Researcher: The starting design is a 64-residue minibinder: QNLEEAIFRFMRIHKRYEGVPPFRMFQNFIFLIMDKIDRQGEVSEREVEEAAREAARRALAEMQ

Its target is a Streptomyces SWIM-type domain-containing protein: MRAHTKATEHGRCLKCRRPLRKPTPDGYGPKCRAKLRRAARTDTTHPKWQTAKAMELLELGAIVPLRQNRIFLVVSDDGTELYRTAATGQCNCPAGLRSVRCYHSVAAHLVAAA

Folding the sequences together gives this model.
Amino acid sequence: MRAHTKATEHGRCLKCRRPLRKPTPDGYGPKCRAKLRRAARTDTTHPKWQTAKAMELLELGAIVPLRQNRIFLVVSDDGTELYRTAATGQCNCPAGLRSVRCYHSVAAHLVAAA
Amino acid sequence: QNLEEAIFRFMRIHKRYEGVPPFRMFQNFIFLIMDKIDRQGEVSEREVEEAAREAARRALAEMQ
């Protein structure tokens, strides 16, 4: 094993950091994506439409985990804004600032739970 | 790590790229910047600017 990191051909999974074997448009490896899809299917604490929207954002590659999967950066639906979202449900998007549940926080919850 | 700082800087930069698909530019930027951080530990402001320009270029190329 060499002493320095080689560039990976297809990057690394945003969740587990393992090298990707194939290009992925969302930045997540297949094992981690499967865990995320299972977490979305088995979630009983959020409306199905919110888990569906959260998974759409994740598949767009809009969700970047920070700080050991506790804080996330989430790109807005139209791709123009960046929100800081806690896995515990807080988000600084317009809905979150009004204490309205948003699917950005659902996405953070699913990534953290998986 | 300065990943969070790089992404916040990108969000200011990307507004200069009118007509570039923002999700595709962001995804390309994340790929480029994470690769640099993986190889060298951190990135400079200049490298963030370079990655954003390259991300825009790639996003536009994907439109064709």
């Amino acid at each position: 094993m060499r002493a320095h990191t080689k560039a990976t051909e297809h990057g690394r999974c945003l969740k587990c950091r393992r090298p990707l074997r194939k290009p992925t448009p969302d930045g997540y490896g297949p094992k981690c994506r499967a865990k995320l899809r299972r977490a979305a299917r088995t979630d009983t604490t959020h409306p199905k439409w919110q888990t569906a929207k959260a998974m759409e954002l994740l598949e767009l590659g809009a969700i970047v985990p920070l700080r050991q999967n506790r804080i996330f950066l989430v790109v807005s639906d139209d791709g123009t804004e960046l929100y800081r979202t806690a896995a515990t449900g807080q988000c600084n998007c317009p809905a979150g600032l009004r204490s309205v549940r948003c699917y950005h926080s659902v996405a953070a919850h699913l990534v953290a739970a998986a | 790590q300065n990943l969070e700082e790089a992404i916040f800087r990108f969000m200011r930069i990307h507004k200069r790229y009118e007509g570039v698909p923002p999700f595709r530019m962001f995804q390309n930027f994340i790929f480029l910047i994470m690769d640099k951080i993986d190889r060298q530990g951190e990135v400079s402001e200049r490298e963030v600017e370079e990655a954003a320009r390259e991300a825009a270029r790639r996003a536009l190329a994907e439109m064709q």

How does the binder sit?

Modeller: Its first helix lies against target strand residues Leu66, Leu73 and Leu82. Its second covers target Leu60, Val64, Val75 and nearby loops. All structures and effects here come from comparing computed predictions, not from measurement. Each step mutates the best design so far, the template.

Researcher: Binder Ile7 touches target Val64, Leu73 and Leu82. Should tyrosine in its place bind worse?

Modeller: Yes, it is predicted to bind worse, and no reliable pose emerges. The ring is probably too bulky here.

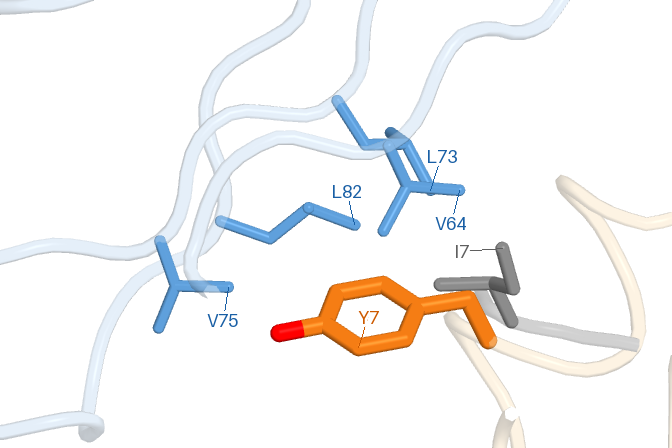
Tyrosine (orange) in place of Ile7 (gray), with target Val64, Leu73 and Leu82 (blue). In every panel, a dashed line is a polar contact in that particular model; the text goes by what most predictions agree on, which may be fewer bonds.

Researcher: Is leucine in place of that same Ile7 expected to keep, gain or lose binding?

Modeller: A gain is predicted, making this the template. Leucine touches target Val64 and Leu73 but not Leu82, so its shape may matter more than its reach.

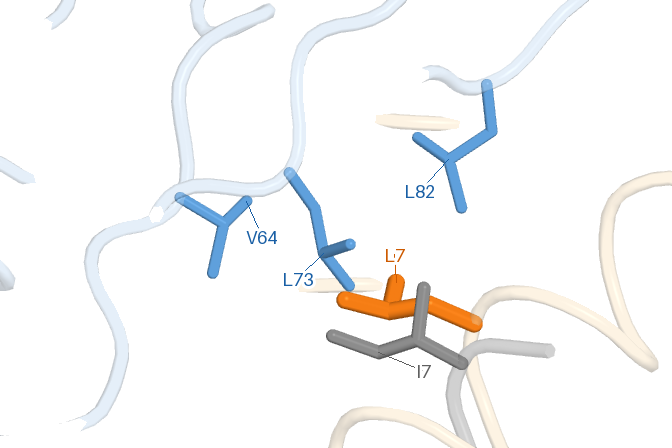
Leucine in place of Ile7, with target Val64, Leu73 and Leu82.

Researcher: Binder Phe23 meets target Leu60, Ala62, Val75, Asp77 and Gly79, while binder Asp35 grazes target Thr8. Do leucine in place of Phe23 and glutamate in place of Asp35 weaken the modelled interaction?

Modeller: Yes, it is predicted to weaken. Leucine loses target Ala62, and glutamate only brushes target Ala7, Thr8 and Gly11. Losing the ring may matter, but the mutations are not separated.

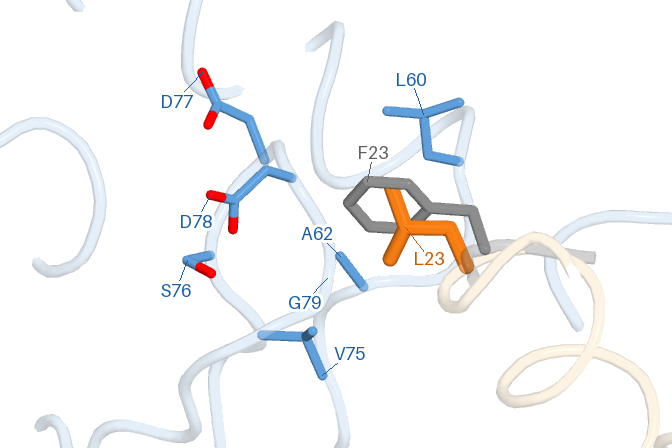
Leucine in place of Phe23, with target Leu60, Ala62 and Val75.

Researcher: Binder Gln27 hydrogen-bonds to the target backbone at Pro25 and Leu60. Should tryptophan in its place bind worse?

Modeller: Yes, predicted binding falls, with no dependable placement. A large ring may fit poorly against that backbone.

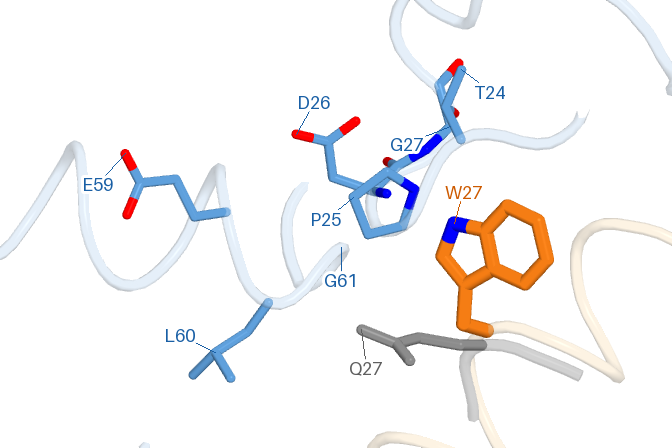
Tryptophan in place of Gln27, with target Pro25, Leu60 and Gly61.

Researcher: Binder Phe8 rests on target Leu73 and Leu82. What is expected of tyrosine in its place?

Modeller: Predicted binding stays about the same, so the template stands. The ring keeps both partners, and the hydroxyl seems to add little.

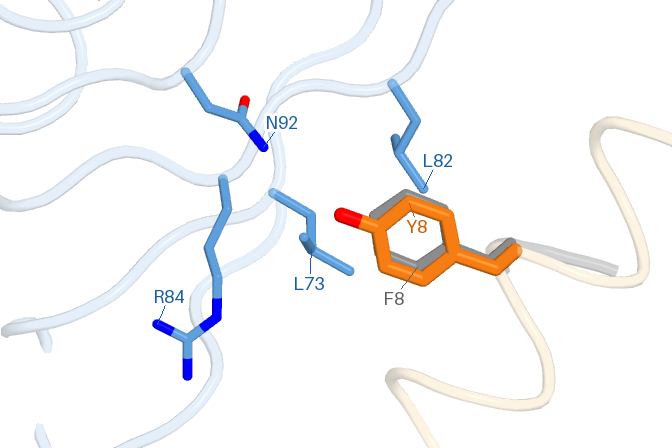
Tyrosine in place of Phe8, with target Leu73 and Leu82.

Researcher: Does valine in place of Phe23, which lies between target Leu60 and the Asp77 loop, weaken the modelled interaction?

Modeller: Yes, it weakens in the prediction, and the pose is uncertain. Valine may be too short to span that site.

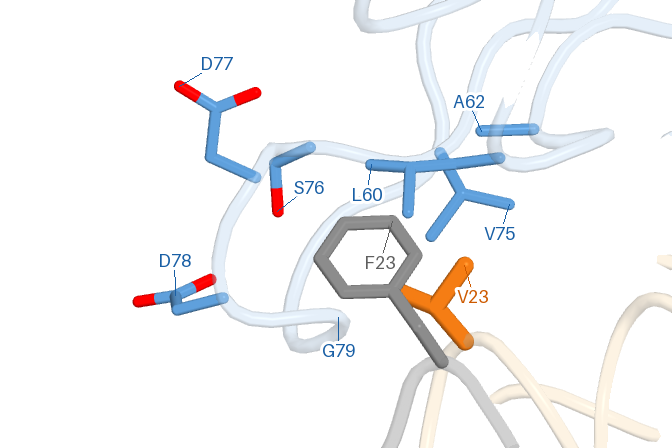
Valine in place of Phe23, with target Leu60, Val75 and Asp77.

Researcher: Next come histidine in place of that same Phe23 and valine in place of Leu7, which touches target Val64 and Leu73. Should this bind worse?

Modeller: No, it is predicted to bind far better, and both mutations enter the template. Valine touches target Leu73 and Leu82. Histidine meets target Leu60, Val75, Asp77 and Asp78 and hydrogen-bonds to the Ser76 backbone. Binder Arg24 gains a bond to the target backbone at Pro25, and binder Gln27 shifts its bonding to target Gly61. A polar ring plausibly suits the acidic loop, though this step cannot divide the credit.

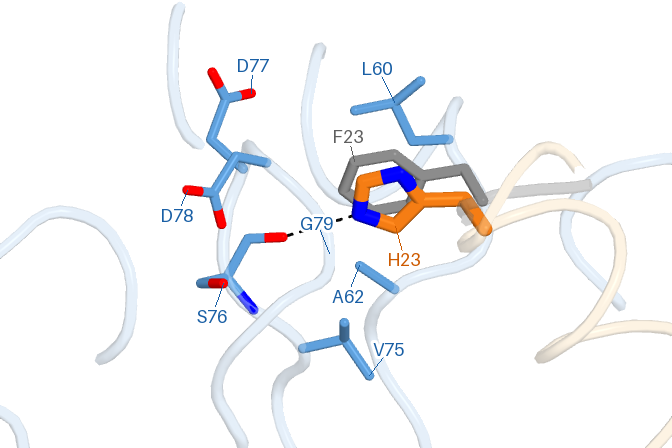
Histidine in place of Phe23, with target Leu60, Ser76 and Asp77.

Researcher: Binder His14 and Gln27 bond to the target backbone at Gly79 and Gly61, respectively. With arginine in place of His14 and proline in place of Gln27, is binding expected to hold, rise or fall?

Modeller: It is predicted to fall sharply. Arginine keeps the bond, but proline hardly reaches the target, and binder His23 loses target Val75, Asp77 and Asp78. Proline cannot donate a hydrogen bond and may distort the helix.

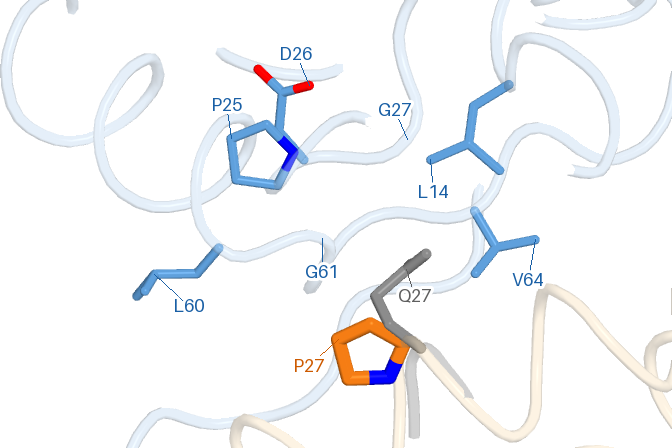
Proline in place of Gln27, with target Asp26, Leu60 and Gly61.

Researcher: Binder Glu4 touches target Leu66 and Leu73 and salt-bridges to Arg84; binder Arg39 touches target Ala7. Do phenylalanine in place of Glu4 and glutamate in place of Arg39 weaken the modelled interaction?

Modeller: Yes, the predicted weakening is large. Phenylalanine touches target Leu73 and Arg84 without pairing charges, and binder Phe8 loses target Leu82. The new glutamate's salt bridge to target Lys6 apparently cannot compensate.

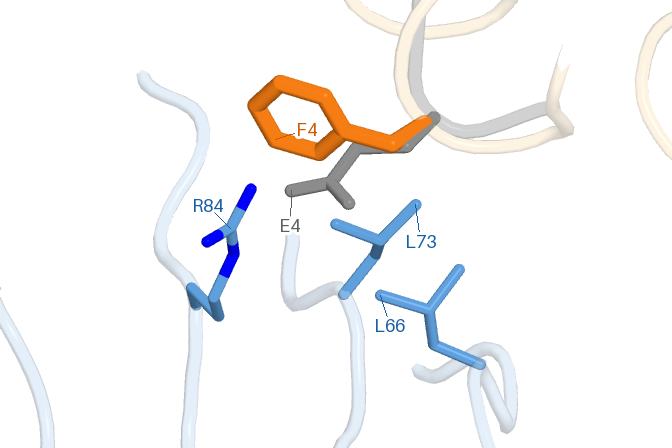
Phenylalanine in place of Glu4, with target Leu66, Leu73 and Arg84.

Researcher: Should leucine in place of His23, the partner of target Ser76, bind worse?

Modeller: Yes, far worse in the prediction. Leucine still touches target Leu60, Val75 and Asp77, but loses Asp78 and the Ser76 bond. This suggests that hydrophobic contact alone is insufficient here.

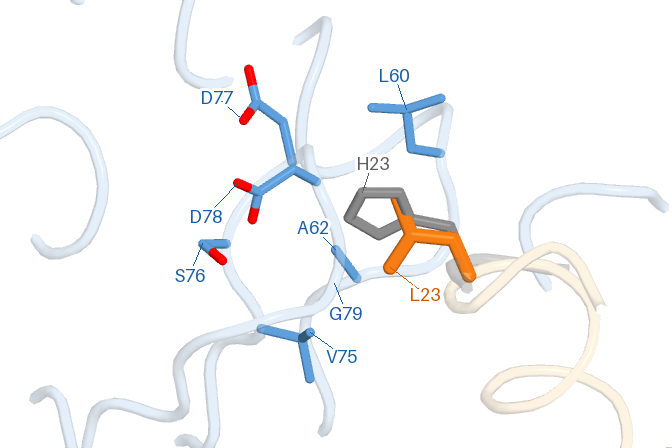
Leucine in place of His23, with target Val75, Ser76 and Asp78.

Researcher: Binder Arg24 bonds to target Pro25, and binder Phe26 covers target Ala62, Val64 and Val75. What is expected from tryptophan in place of Arg24 with tyrosine in place of Phe26?

Modeller: A large predicted loss of binding, with no trustworthy pose. A lost backbone bond or a buried hydroxyl could each be responsible.

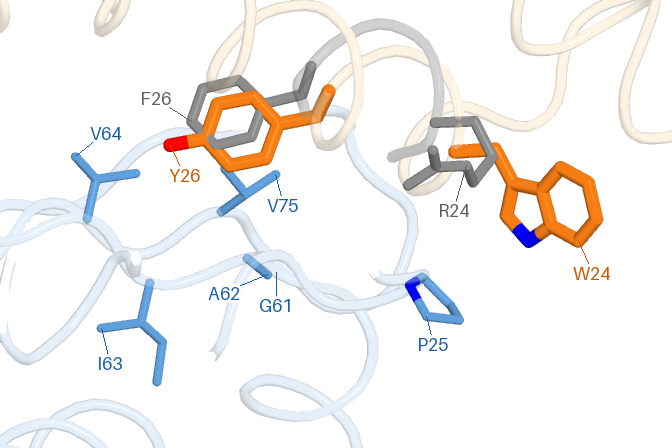
Tyrosine in place of Phe26 and tryptophan in place of Arg24, with target Pro25, Val64 and Val75.

Researcher: Binder Met34 touches target Leu14. Does phenylalanine in its place weaken the modelled interaction?

Modeller: Yes, predicted binding weakens. The ring keeps target Leu14 and adds Arg17 and Val64, so the contacts do not explain the loss.

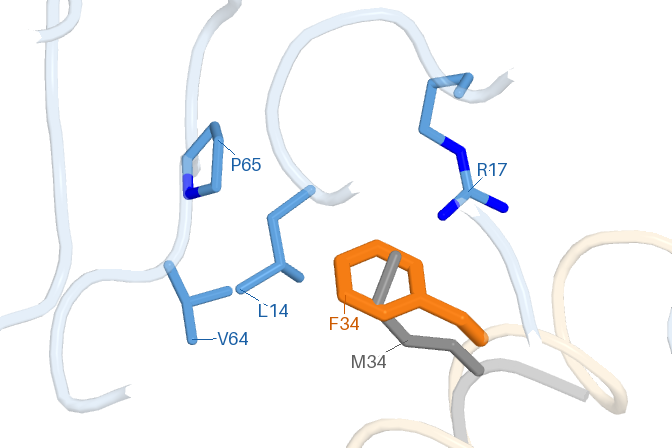
Phenylalanine in place of Met34, with target Leu14, Arg17 and Val64.

Researcher: Binder Leu3 touches target Leu66, and binder Asp38 salt-bridges to target Arg17. Should glutamine in place of Leu3 with asparagine in place of Asp38 bind worse?

Modeller: Yes, it is computed to bind far worse. Glutamine still reaches target Leu66, while asparagine has no lasting contact. Both the lost charge and the added polarity at binder position 3 may contribute.

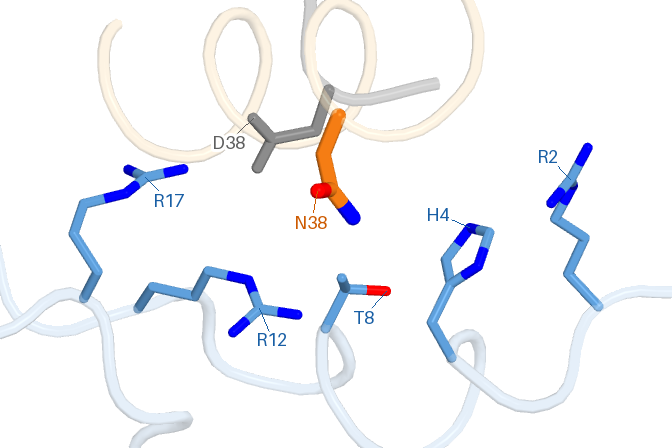
Asparagine in place of Asp38, with target Arg12 and Arg17.

Researcher: Is serine in place of Phe26, over target Ala62, Val64 and Val75, expected to keep, gain or lose binding?

Modeller: A heavy loss is predicted, and the binder cannot be placed reliably. Small, polar serine probably leaves that hydrophobic patch uncovered.

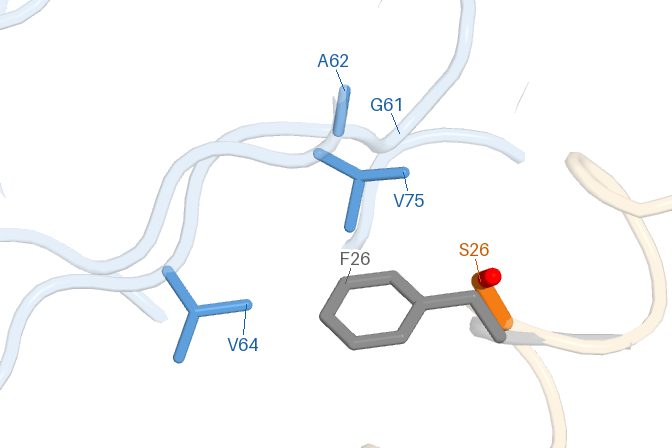
Serine in place of Phe26, laid onto the earlier design's pose, with target Ala62, Val64 and Val75.

Researcher: Binder Phe8 now touches just target Leu82. Does tryptophan in its place weaken the modelled interaction?

Modeller: No, it is predicted to tighten, and tryptophan joins the template. Its partner is still target Leu82, which the broader ring may cover more fully.

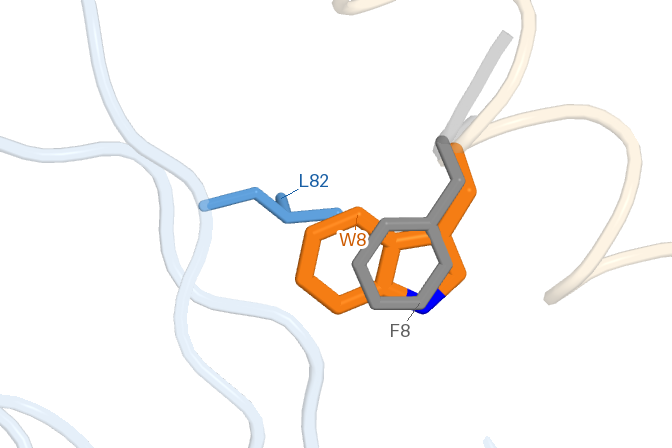
Tryptophan in place of Phe8, with target Leu82.

Researcher: Binder Val7 touches target Leu73 and Leu82. Should leucine in its place bind worse?

Modeller: Yes, predicted binding drops. Leucine keeps target Leu73 but loses Leu82. Although it outranks isoleucine in the starting design, compact valine seems to fit this template better.

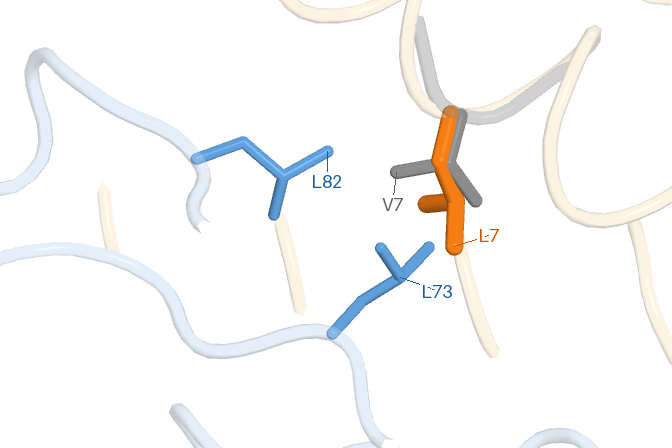
Leucine in place of Val7, with target Leu73 and Leu82.

Researcher: Binder Gln27 touches target Asp26 and bonds to target Gly61. What is expected of leucine in its place?

Modeller: About the same predicted binding, so glutamine stays. Leucine loses the bond but touches target Asp26 and Gly27, while binder Phe31 and Met34 shift partners, perhaps compensating.

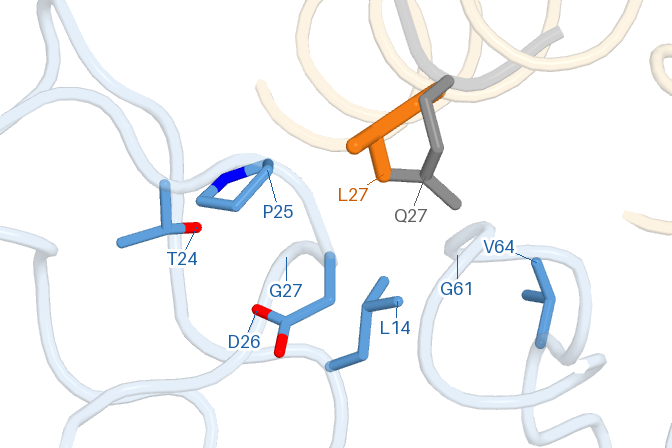
Leucine in place of Gln27, with target Asp26, Gly27 and Gly61.

Researcher: Which design is best overall?

Modeller: The one carrying Val7, Trp8 and His23, predicted to bind far better than the start and with a confidently modelled interface: QNLEEAVWRFMRIHKRYEGVPPHRMFQNFIFLIMDKIDRQGEVSEREVEEAAREAARRALAEMQ

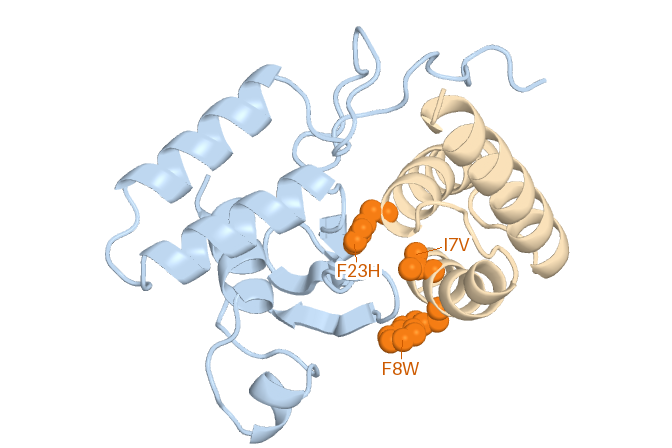
The final complex, with the target pale blue, the binder pale orange and side chains that differ from the start as orange spheres.

Researcher: What does this target want from a binder?

Modeller: The predictions favor hydrophobic cover for the target's strands: compact valine at binder position 7, broad tryptophan at 8 and phenylalanine at 26. At binder position 23 they favor histidine, a ring that can also hydrogen-bond to the target's Ser76 backbone. Acidic residues at binder positions 4 and 38, facing target arginines, seem worth keeping, as do binder Leu3 and Arg24, though that evidence comes from paired mutations.

Binder position 27 accepts glutamine or leucine, but not tryptophan and probably not proline. The predictions also disfavor tyrosine at 7, leucine or valine at 23, serine at 26 and phenylalanine at 34.